# Side-chain substitutions in a nanobody against a CoA-binding domain-containing protein

The starting design is a 121-residue nanobody, modelled against a CoA-binding domain-containing protein from Trichomonascaceae. All structures and binding effects here are computed rather than measured.

Target sequence: MDSFFKANRVYAVAGASSNPSKFGYKVLKWYKDRNIPAVPINFRKEVILEIPSVEDVTQVPVKPGQDVAISVVSPPAVTQKMLESLDKAQGNVEAVWLQPGTYDQAVLALAQEKVPNVITDCILVKGDNYLPSKL

Starting nanobody: QVQLVESGGGLVQAGGSLRLSCTASGYPIEYFEMAWYRQAPGKERELVAAIDFSGRTTYADSVKGRFTISRDNTKNTVSLQMDSLKPEDTAVYYCNADAFIPEDLSFRPFWGQGTQVTVSS

Computed backbone of the complex, before any changes:
């Protein structure tokens, strides 16, 4: 299983939400609880779990030598628009993790065309299996 | 449209065992957080055991070591194995889910109707 988590990678949560009942809140919290820094992407630019959001994927800061991995928690139409904008991101988007309810067949095909590593599982359920060995 | 149906309640002597089962319909429980609560007459409803989507469990102090929660996502079922039962375990037991609703990417609470467990001395 190709690792989603690796060194020199920026993580983002597309569709992050400040509402605790929303999937996007729980996914950002999943990252925070494991001390994995993740940039929330939220159109309203809210501060979520004490983390400032960026408006869209093009605003995710990327340093030289870093690539990007995105956990996606948005409806299929919004996911499609995000995928169509990946060429404008500040670094290469090497992985996307499409959560349940975030894609249809067309969106999945677009993700697989644009991104080398596409995961179609739930990070809340299986995310710990992708973490590197504990130190 | 999520429905939770409990079964397995009944009358048992102290020291005995029961296994409660809760079957969900509407959506797969794979993405749900599931729990058992209980309520004795004149008391507040209290958490007994919970199991999250990754299989991590928590238990009320009063039942640790005696009760075991488990889930079977292929049968859409969560179970509560109750061993070494005591009269103070007598209550209505409720299945609870924080159910994932994929159409709006949110979680919403649902409850079963409850099943009576009575532990005689």
């Amino acid at each position: 299983m190709d690792s989603f988590f690796k060194a020199n990678r920026v993580y983002a949560v597309a569709g992050a939400s400040s509402n605790p009942s929303k999937f996007g809140y729980k996914v950002l919290k999943w990252y925070k609880d494991r001390n994995i820094p993740a940039v929330p992407i939220n159109f309203r630019k809210e501060v979520i779990l004490e983390i400032p959001s960026v408006e869209d994927v093009t605003q995710v800061p990327v340093k030289p030598g870093q690539d990007v991995a995105i956990s996606v928690v948005s409806p299929p139409a919004v996911t499609q628009k995000m995928l169509e904008s990946l060429d404008k991101a500040q670094g290469n988007v090497e992985a996307v993790w499409l959560q349940p309810g975030t894609y249809d067949q067309a969106v999945l095909a677009l993700a697989q065309e644009k991104v080398p590593n596409v995961i179609t599982d739930c990070i809340l359920v299986k995310g710990d299996n992708y973490l590197p060995s504990k130190l | 449209q999520v429905q939770l149906v409990e079964s397995g309640g009944g009358l048992v002597q102290a020291g005995g065992s029961l296994r409660l089962s809760c079957t969900a319909s509407g959506y797969p429980i794979e993405y749900f957080e599931m729990a058992w609560y209980r309520q004795a007459p004149g008391k507040e409803r209290e958490l007994v055991a919970a199991i999250d989507f990754s299989g991590r469990t928590t238990y009320a102090d009063s039942v640790k070591g005696r009760f075991t929660i488990s889930r079977d996502n292929t049968k859409n079922t969560v179970s509560l194995q109750m061993d070494s039962l005591k009269p103070e375990d007598t209550a209505v037991y409720y299945c609870n889910a924080d159910a994932f609703i994929p159409e709006d990417l949110s979680f919403r609470p649902f409850w079963g109707q409850g099943t009576q467990v009575t532990v005689s001395s």

Residues are numbered sequentially along each chain, not by an antibody scheme. The nanobody's CDR3 lies across target Ser21, Lys22, Phe23 and Lys26 and reaches the loops carrying target Pro75 and Pro100. Its CDR1 and CDR2 meet a hydrophobic helical patch at target Leu124 and Val125, with a salt bridge from binder Arg56 to target Asp128 nearby.

Each candidate is compared with the parent sequence, the best design so far. Every substitution is in the nanobody.

## Phe53 to Leu and Phe100 to Leu

Phe53 in CDR2 packs against target Leu124 and Val125, and Phe100 in CDR3 against target Phe23 and Pro100. With both rings replaced, predicted binding is much weaker, and no reliable pose emerges. Losing hydrophobic area at two sites may be too costly in this background.

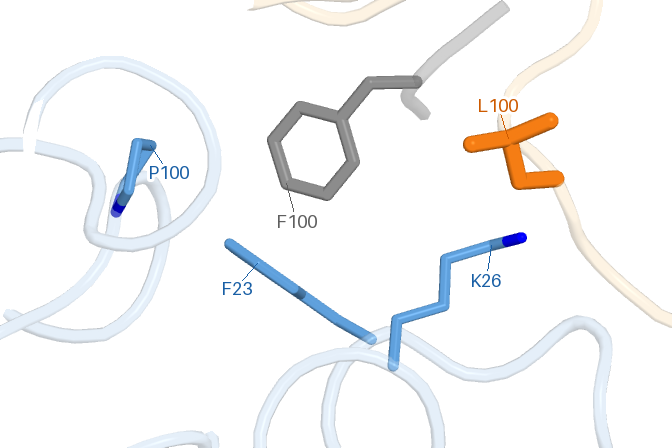
Phe100 to Leu, overlaid on the parent pose near target Phe23, Lys26 and Pro100, with the old side chain gray, the new one orange and target residues blue. Only one of the repeated predictions is pictured each time, with dashes for its possible hydrogen bonds; only those that persist from model to model count as bonds in the text.

## Met34 to Leu, Ser54 to Gly, Phe100 to Leu and Asp104 to Glu

Met34 has no persistent target contact, and Ser54 grazes target Leu124 and Val125. Phe100 rests on target Phe23 and Pro100, while Asp104 hydrogen-bonds to target Lys22 through a backbone contact. The modelled interaction gets stronger, and this candidate becomes the parent sequence.

Leu34 stays off the target, Gly54 still grazes the helix, and Glu104 only brushes target Lys22. Leu100 keeps target Phe23, and binder Pro102 now covers target Pro100. Binder Tyr31 loses target Pro100, and Leu105 loses target Thr102. CDR3 may be settling into a better fit, but no single substitution can be credited.

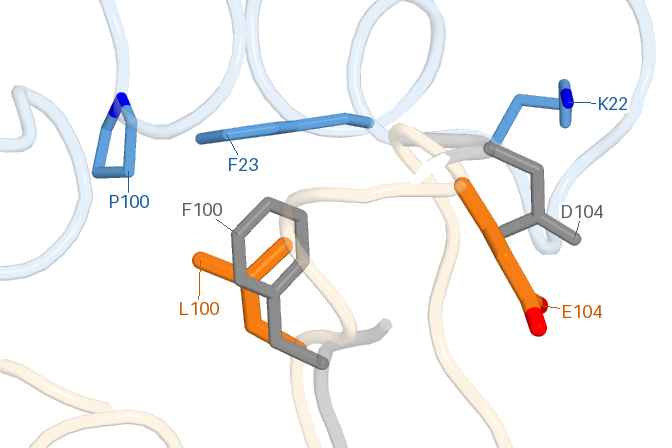
Phe100 to Leu and Asp104 to Glu beside target Lys22, Phe23 and Pro100.

## Glu33 to Lys and Pro102 to Val

Glu33 forms a salt bridge with target Lys26, and Pro102 sits against target Pro100. The calculation strongly disfavors this pair and finds no dependable pose. Lysine would face a like charge, and losing proline could loosen CDR3.

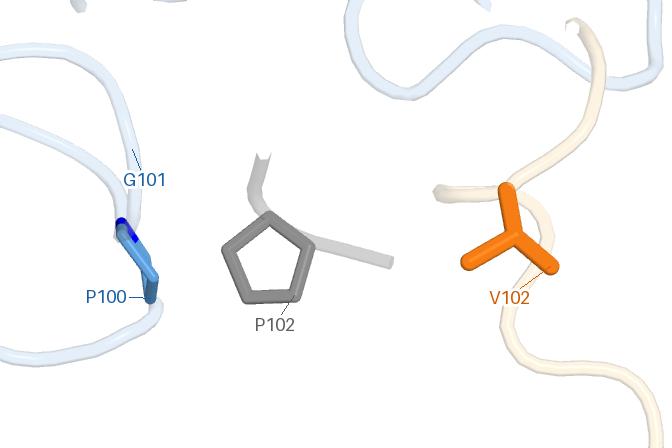
Pro102 to Val, overlaid on the parent pose near target Pro100 and Gly101.

## Asp52 to Asn, Arg56 to Trp, Leu105 to Ile and Phe107 to Leu

Asp52 and Arg56 lie near target Arg34. Leu105 nestles among target Phe23, Ser74, Pro75 and Gly101, and Phe107 contacts target Phe23, Lys26 and Leu124. Both also make backbone hydrogen bonds, to target Phe23 and Ser21 respectively.

Predicted binding is far weaker, with the pose uncertain. Reshaping both CDR3 side chains may cost more than relieving the repulsion between arginines gains.

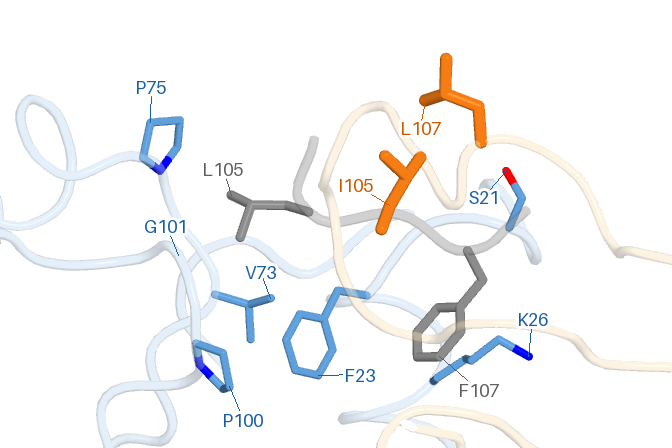
Leu105 to Ile and Phe107 to Leu, overlaid on the parent pose near target Ser21, Phe23, Lys26 and Pro75.

## Tyr31 to Leu, Leu34 to Phe, Thr58 to Asn and Pro102 to Val

Tyr31 leans on target Val125 and Pro102 on target Pro100, while Leu34 and Thr58 make no lasting contact. The modelled interaction gets much weaker and lacks a settled pose. Both candidates with Val102 fare poorly, suggesting that proline helps, though neither isolates it.

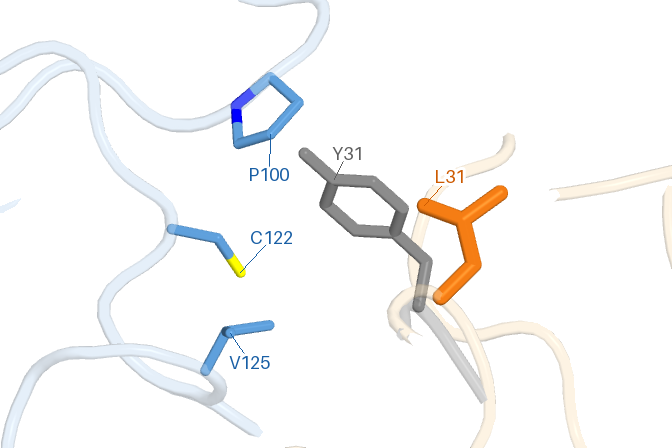
Tyr31 to Leu, overlaid on the parent pose near target Pro100, Cys122 and Val125.

## Asp98 to Ile, Leu100 to Arg, Pro102 to Met and Phe107 to Leu

Asp98 pairs with target Lys26, Leu100 and Phe107 flank target Phe23, and Pro102 meets target Pro100. This set is heavily disfavored by the calculation, which cannot place it reliably. Removing an acid and adding arginine near a target lysine is plausibly unfavorable, as is changing so much packing.

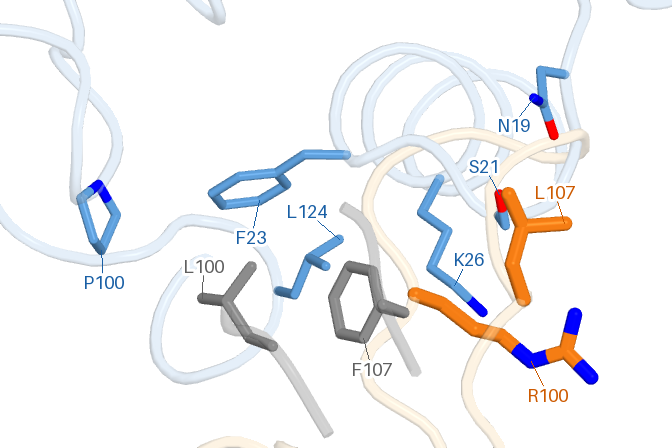
Phe107 to Leu and Leu100 to Arg, overlaid on the parent pose near target Phe23, Lys26 and Pro100.

## Asp52 to Gly, Leu100 to Arg, Leu105 to Met and Ser106 to Thr

Asp52 skims target Arg34, Leu100 and Leu105 contact target Phe23, and Ser106 lies against target Lys22. Predicted binding becomes far weaker, without a credible pose. Arginine may suit this nonpolar spot between target lysines poorly, although it is again one change among several.

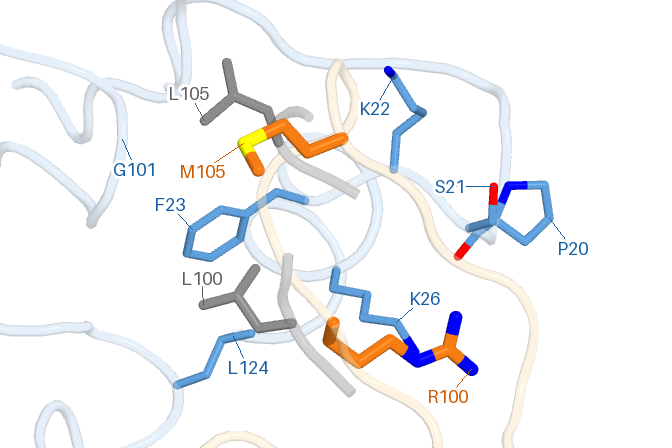
Leu105 to Met and Leu100 to Arg, overlaid on the parent pose near target Lys22, Phe23 and Lys26.

## Phe53 to Ala, Arg56 to Tyr, Asp98 to Trp and Ser106 to Asn

Phe53 covers target Leu124 and Val125, and Arg56 neighbors target Arg34. Asp98 and Ser106 engage target Lys26 and Lys22 respectively. The modelled interaction weakens sharply, leaving the pose unresolved. Alanine probably leaves the hydrophobic patch exposed, and tryptophan may crowd the lysine's surroundings.

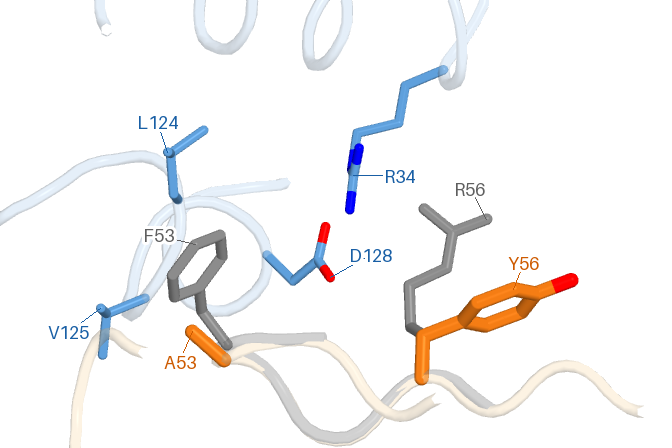
Arg56 to Tyr and Phe53 to Ala, overlaid on the parent pose near target Arg34, Leu124, Val125 and Asp128.

## Phe53 to Trp and Gly54 to Trp

Both original residues face target Leu124 and Val125, Gly54 only lightly. The calculation strongly disfavors the double substitution, and the nanobody docks differently.

Trp53 now packs against target Val73, Ser74, Pro75 and Gly101, hydrogen-bonding to the Gly101 backbone. Trp54 lies on target Pro100 and Gly101. Two indoles may be too bulky for the original site, and their new contacts apparently do not compensate.

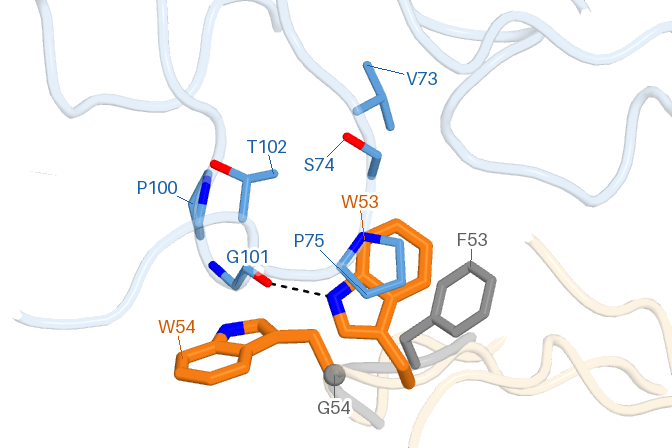
Phe53 to Trp and Gly54 to Trp near target Val73, Pro75, Pro100 and Gly101, with the parent overlaid on the new pose.

## Tyr31 to Thr and Phe53 to Thr

Both rings touch target Val125, and Phe53 also reaches target Leu124. With threonines, predicted binding is much weaker and no trustworthy pose appears. Short, partly polar side chains likely cover this patch poorly.

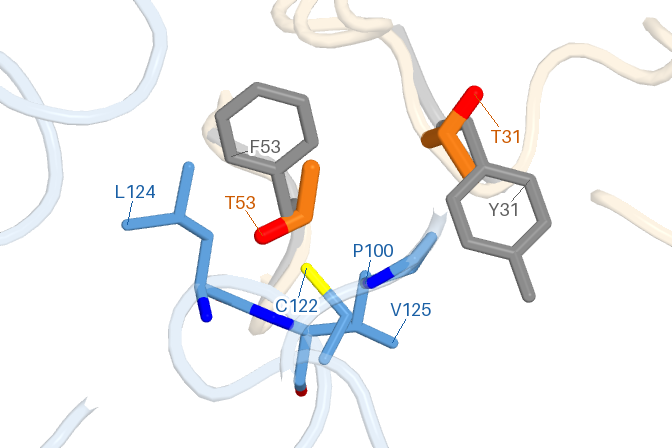
Tyr31 to Thr and Phe53 to Thr, overlaid on the parent pose near target Pro100, Cys122, Leu124 and Val125.

## Leu100 to Tyr and Phe107 to Ile

Both original residues pack against target Phe23, with Phe107 extending to target Lys26 and Leu124. The modelled interaction gets far weaker.

Tyr100 adds packing and a backbone-directed hydrogen bond at target Pro100, which binder Tyr31 also regains. Ile107 keeps the backbone bond to target Ser21 but misses Leu124. Meanwhile, binder Asp98 loses its salt bridge, Leu105 its packing on target Phe23, and Ser106 its contact with target Lys22. The local gains seem to come at the expense of the wider CDR3 fit.

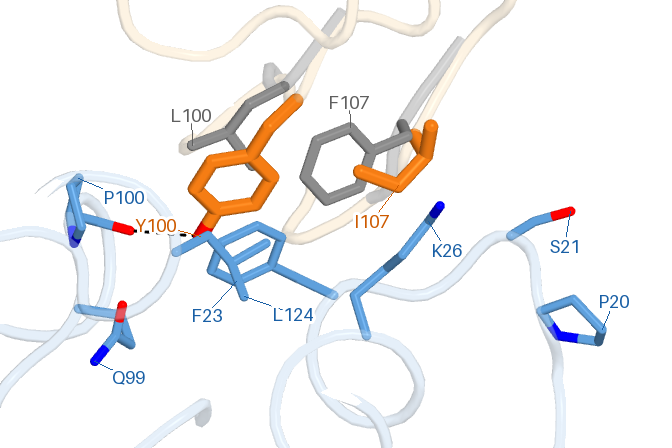
Phe107 to Ile and Leu100 to Tyr beside target Ser21, Phe23, Lys26, Pro100 and Leu124.

## Asp52 to Glu, Phe53 to Asn, Arg56 to Tyr and Leu100 to Tyr

Asp52 and Arg56 border target Arg34, Phe53 rests on target Leu124 and Val125, and Leu100 meets target Phe23. The calculation is firmly against this candidate and gives no secure pose. A polar amide facing the hydrophobic helix is one plausible cause.

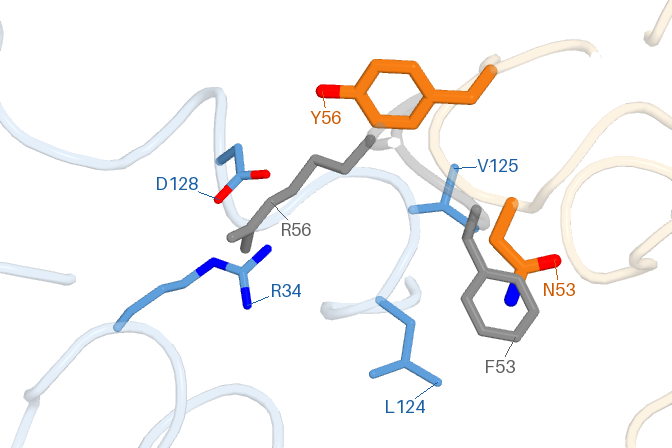
Phe53 to Asn and Arg56 to Tyr near target Arg34, Leu124, Val125 and Asp128.

## Tyr31 to Ser, Phe53 to Gln, Ser106 to Tyr and Phe107 to Tyr

Tyr31 and Phe53 share target Val125, Ser106 touches target Lys22, and Phe107 spans target Phe23, Lys26 and Leu124. Predicted binding is greatly weakened, and the pose is indeterminate. The helix probably loses its nonpolar cover, while the tyrosines may crowd CDR3.

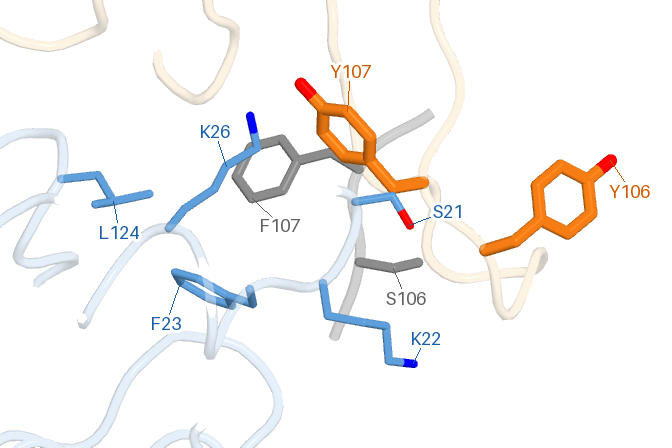
Phe107 to Tyr and Ser106 to Tyr, overlaid on the parent pose near target Ser21, Lys22, Phe23 and Lys26.

## Phe53 to Tyr and Leu100 to Ser

Phe53 contacts target Leu124 and Val125, and Leu100 contacts target Phe23. The modelled interaction becomes much weaker, with no convincing pose. Each substitution brings a hydroxyl to a hydrophobic contact, which could explain the loss.

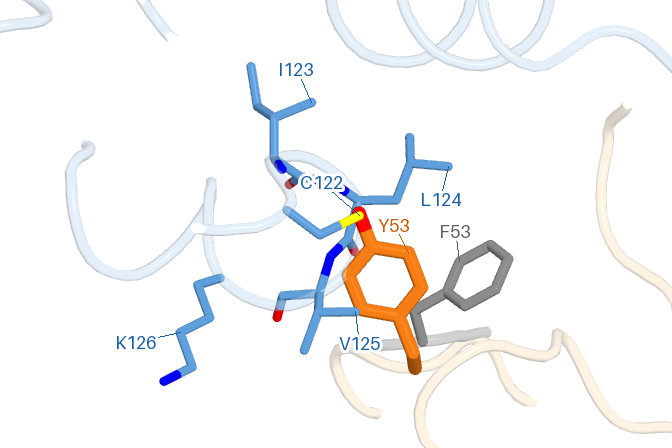
Phe53 to Tyr, overlaid on the parent pose near target Cys122, Leu124 and Val125.

## Phe53 to Leu and Asp98 to Glu

Phe53 packs against target Leu124 and Val125, and Asp98 forms a salt bridge with target Lys26. This pair is favored by the calculation and becomes the parent sequence.

Leu53 keeps both hydrophobic contacts, and binder Gly54 gains a backbone hydrogen bond to target Leu124. Glu98 has no persistent contact, but binder Glu33 now packs against target Lys26 as well as pairing with its charge. The smaller leucine may let CDR2 approach the helix more closely, though the two effects cannot be separated.

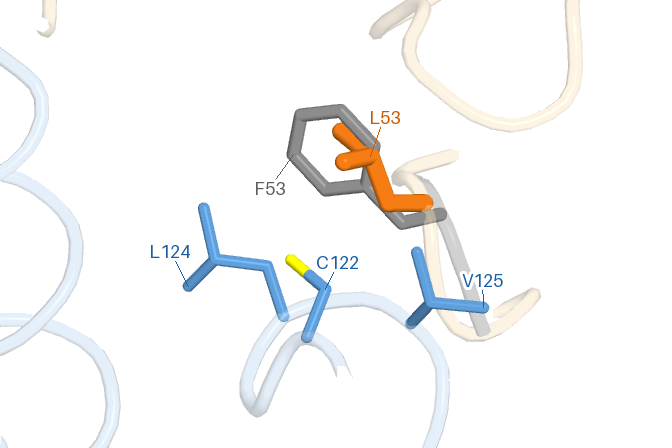
Phe53 to Leu beside target Cys122, Leu124 and Val125.

## What the predictions favor

The last candidate is the best overall, with a confidently modelled interface and much stronger predicted binding than the start. It carries Met34 to Leu, Phe53 to Leu, Ser54 to Gly, Asp98 to Glu, Phe100 to Leu and Asp104 to Glu.

Final nanobody: QVQLVESGGGLVQAGGSLRLSCTASGYPIEYFELAWYRQAPGKERELVAAIDLGGRTTYADSVKGRFTISRDNTKNTVSLQMDSLKPEDTAVYYCNAEALIPEELSFRPFWGQGTQVTVSS

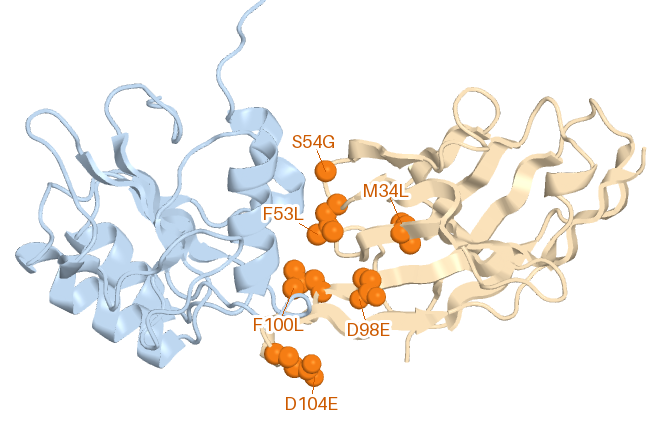
The final complex, with the target pale blue, the binder pale orange and side chains that differ from the start as orange spheres.

Leu53 and Leu100 are disfavored together in the first candidate, yet both appear here. Their value evidently depends on the surrounding sequence, in a way the contacts do not fully explain.

The predictions favor hydrophobic cover on two patches. Binder Leu100, Leu105 and Phe107 surround target Phe23, with Pro102 on target Pro100 and backbone hydrogen bonds from positions 105 and 107 securing CDR3. Binder Tyr31 and Leu53 cover the helix at target Leu124 and Val125, where Gly54 bonds backbone to backbone. Salt bridges join binder Glu33 to target Lys26 and binder Arg56 to target Asp128, while the one from position 98 appears dispensable.

The calculation disfavors candidates with polar or very small residues at binder position 53, paired tryptophans in CDR2, positive charge near target Lys26, or replacements for binder Tyr31, Arg56, Pro102, Leu105 or Phe107. Because every candidate combines substitutions, these are tendencies rather than rules for single positions.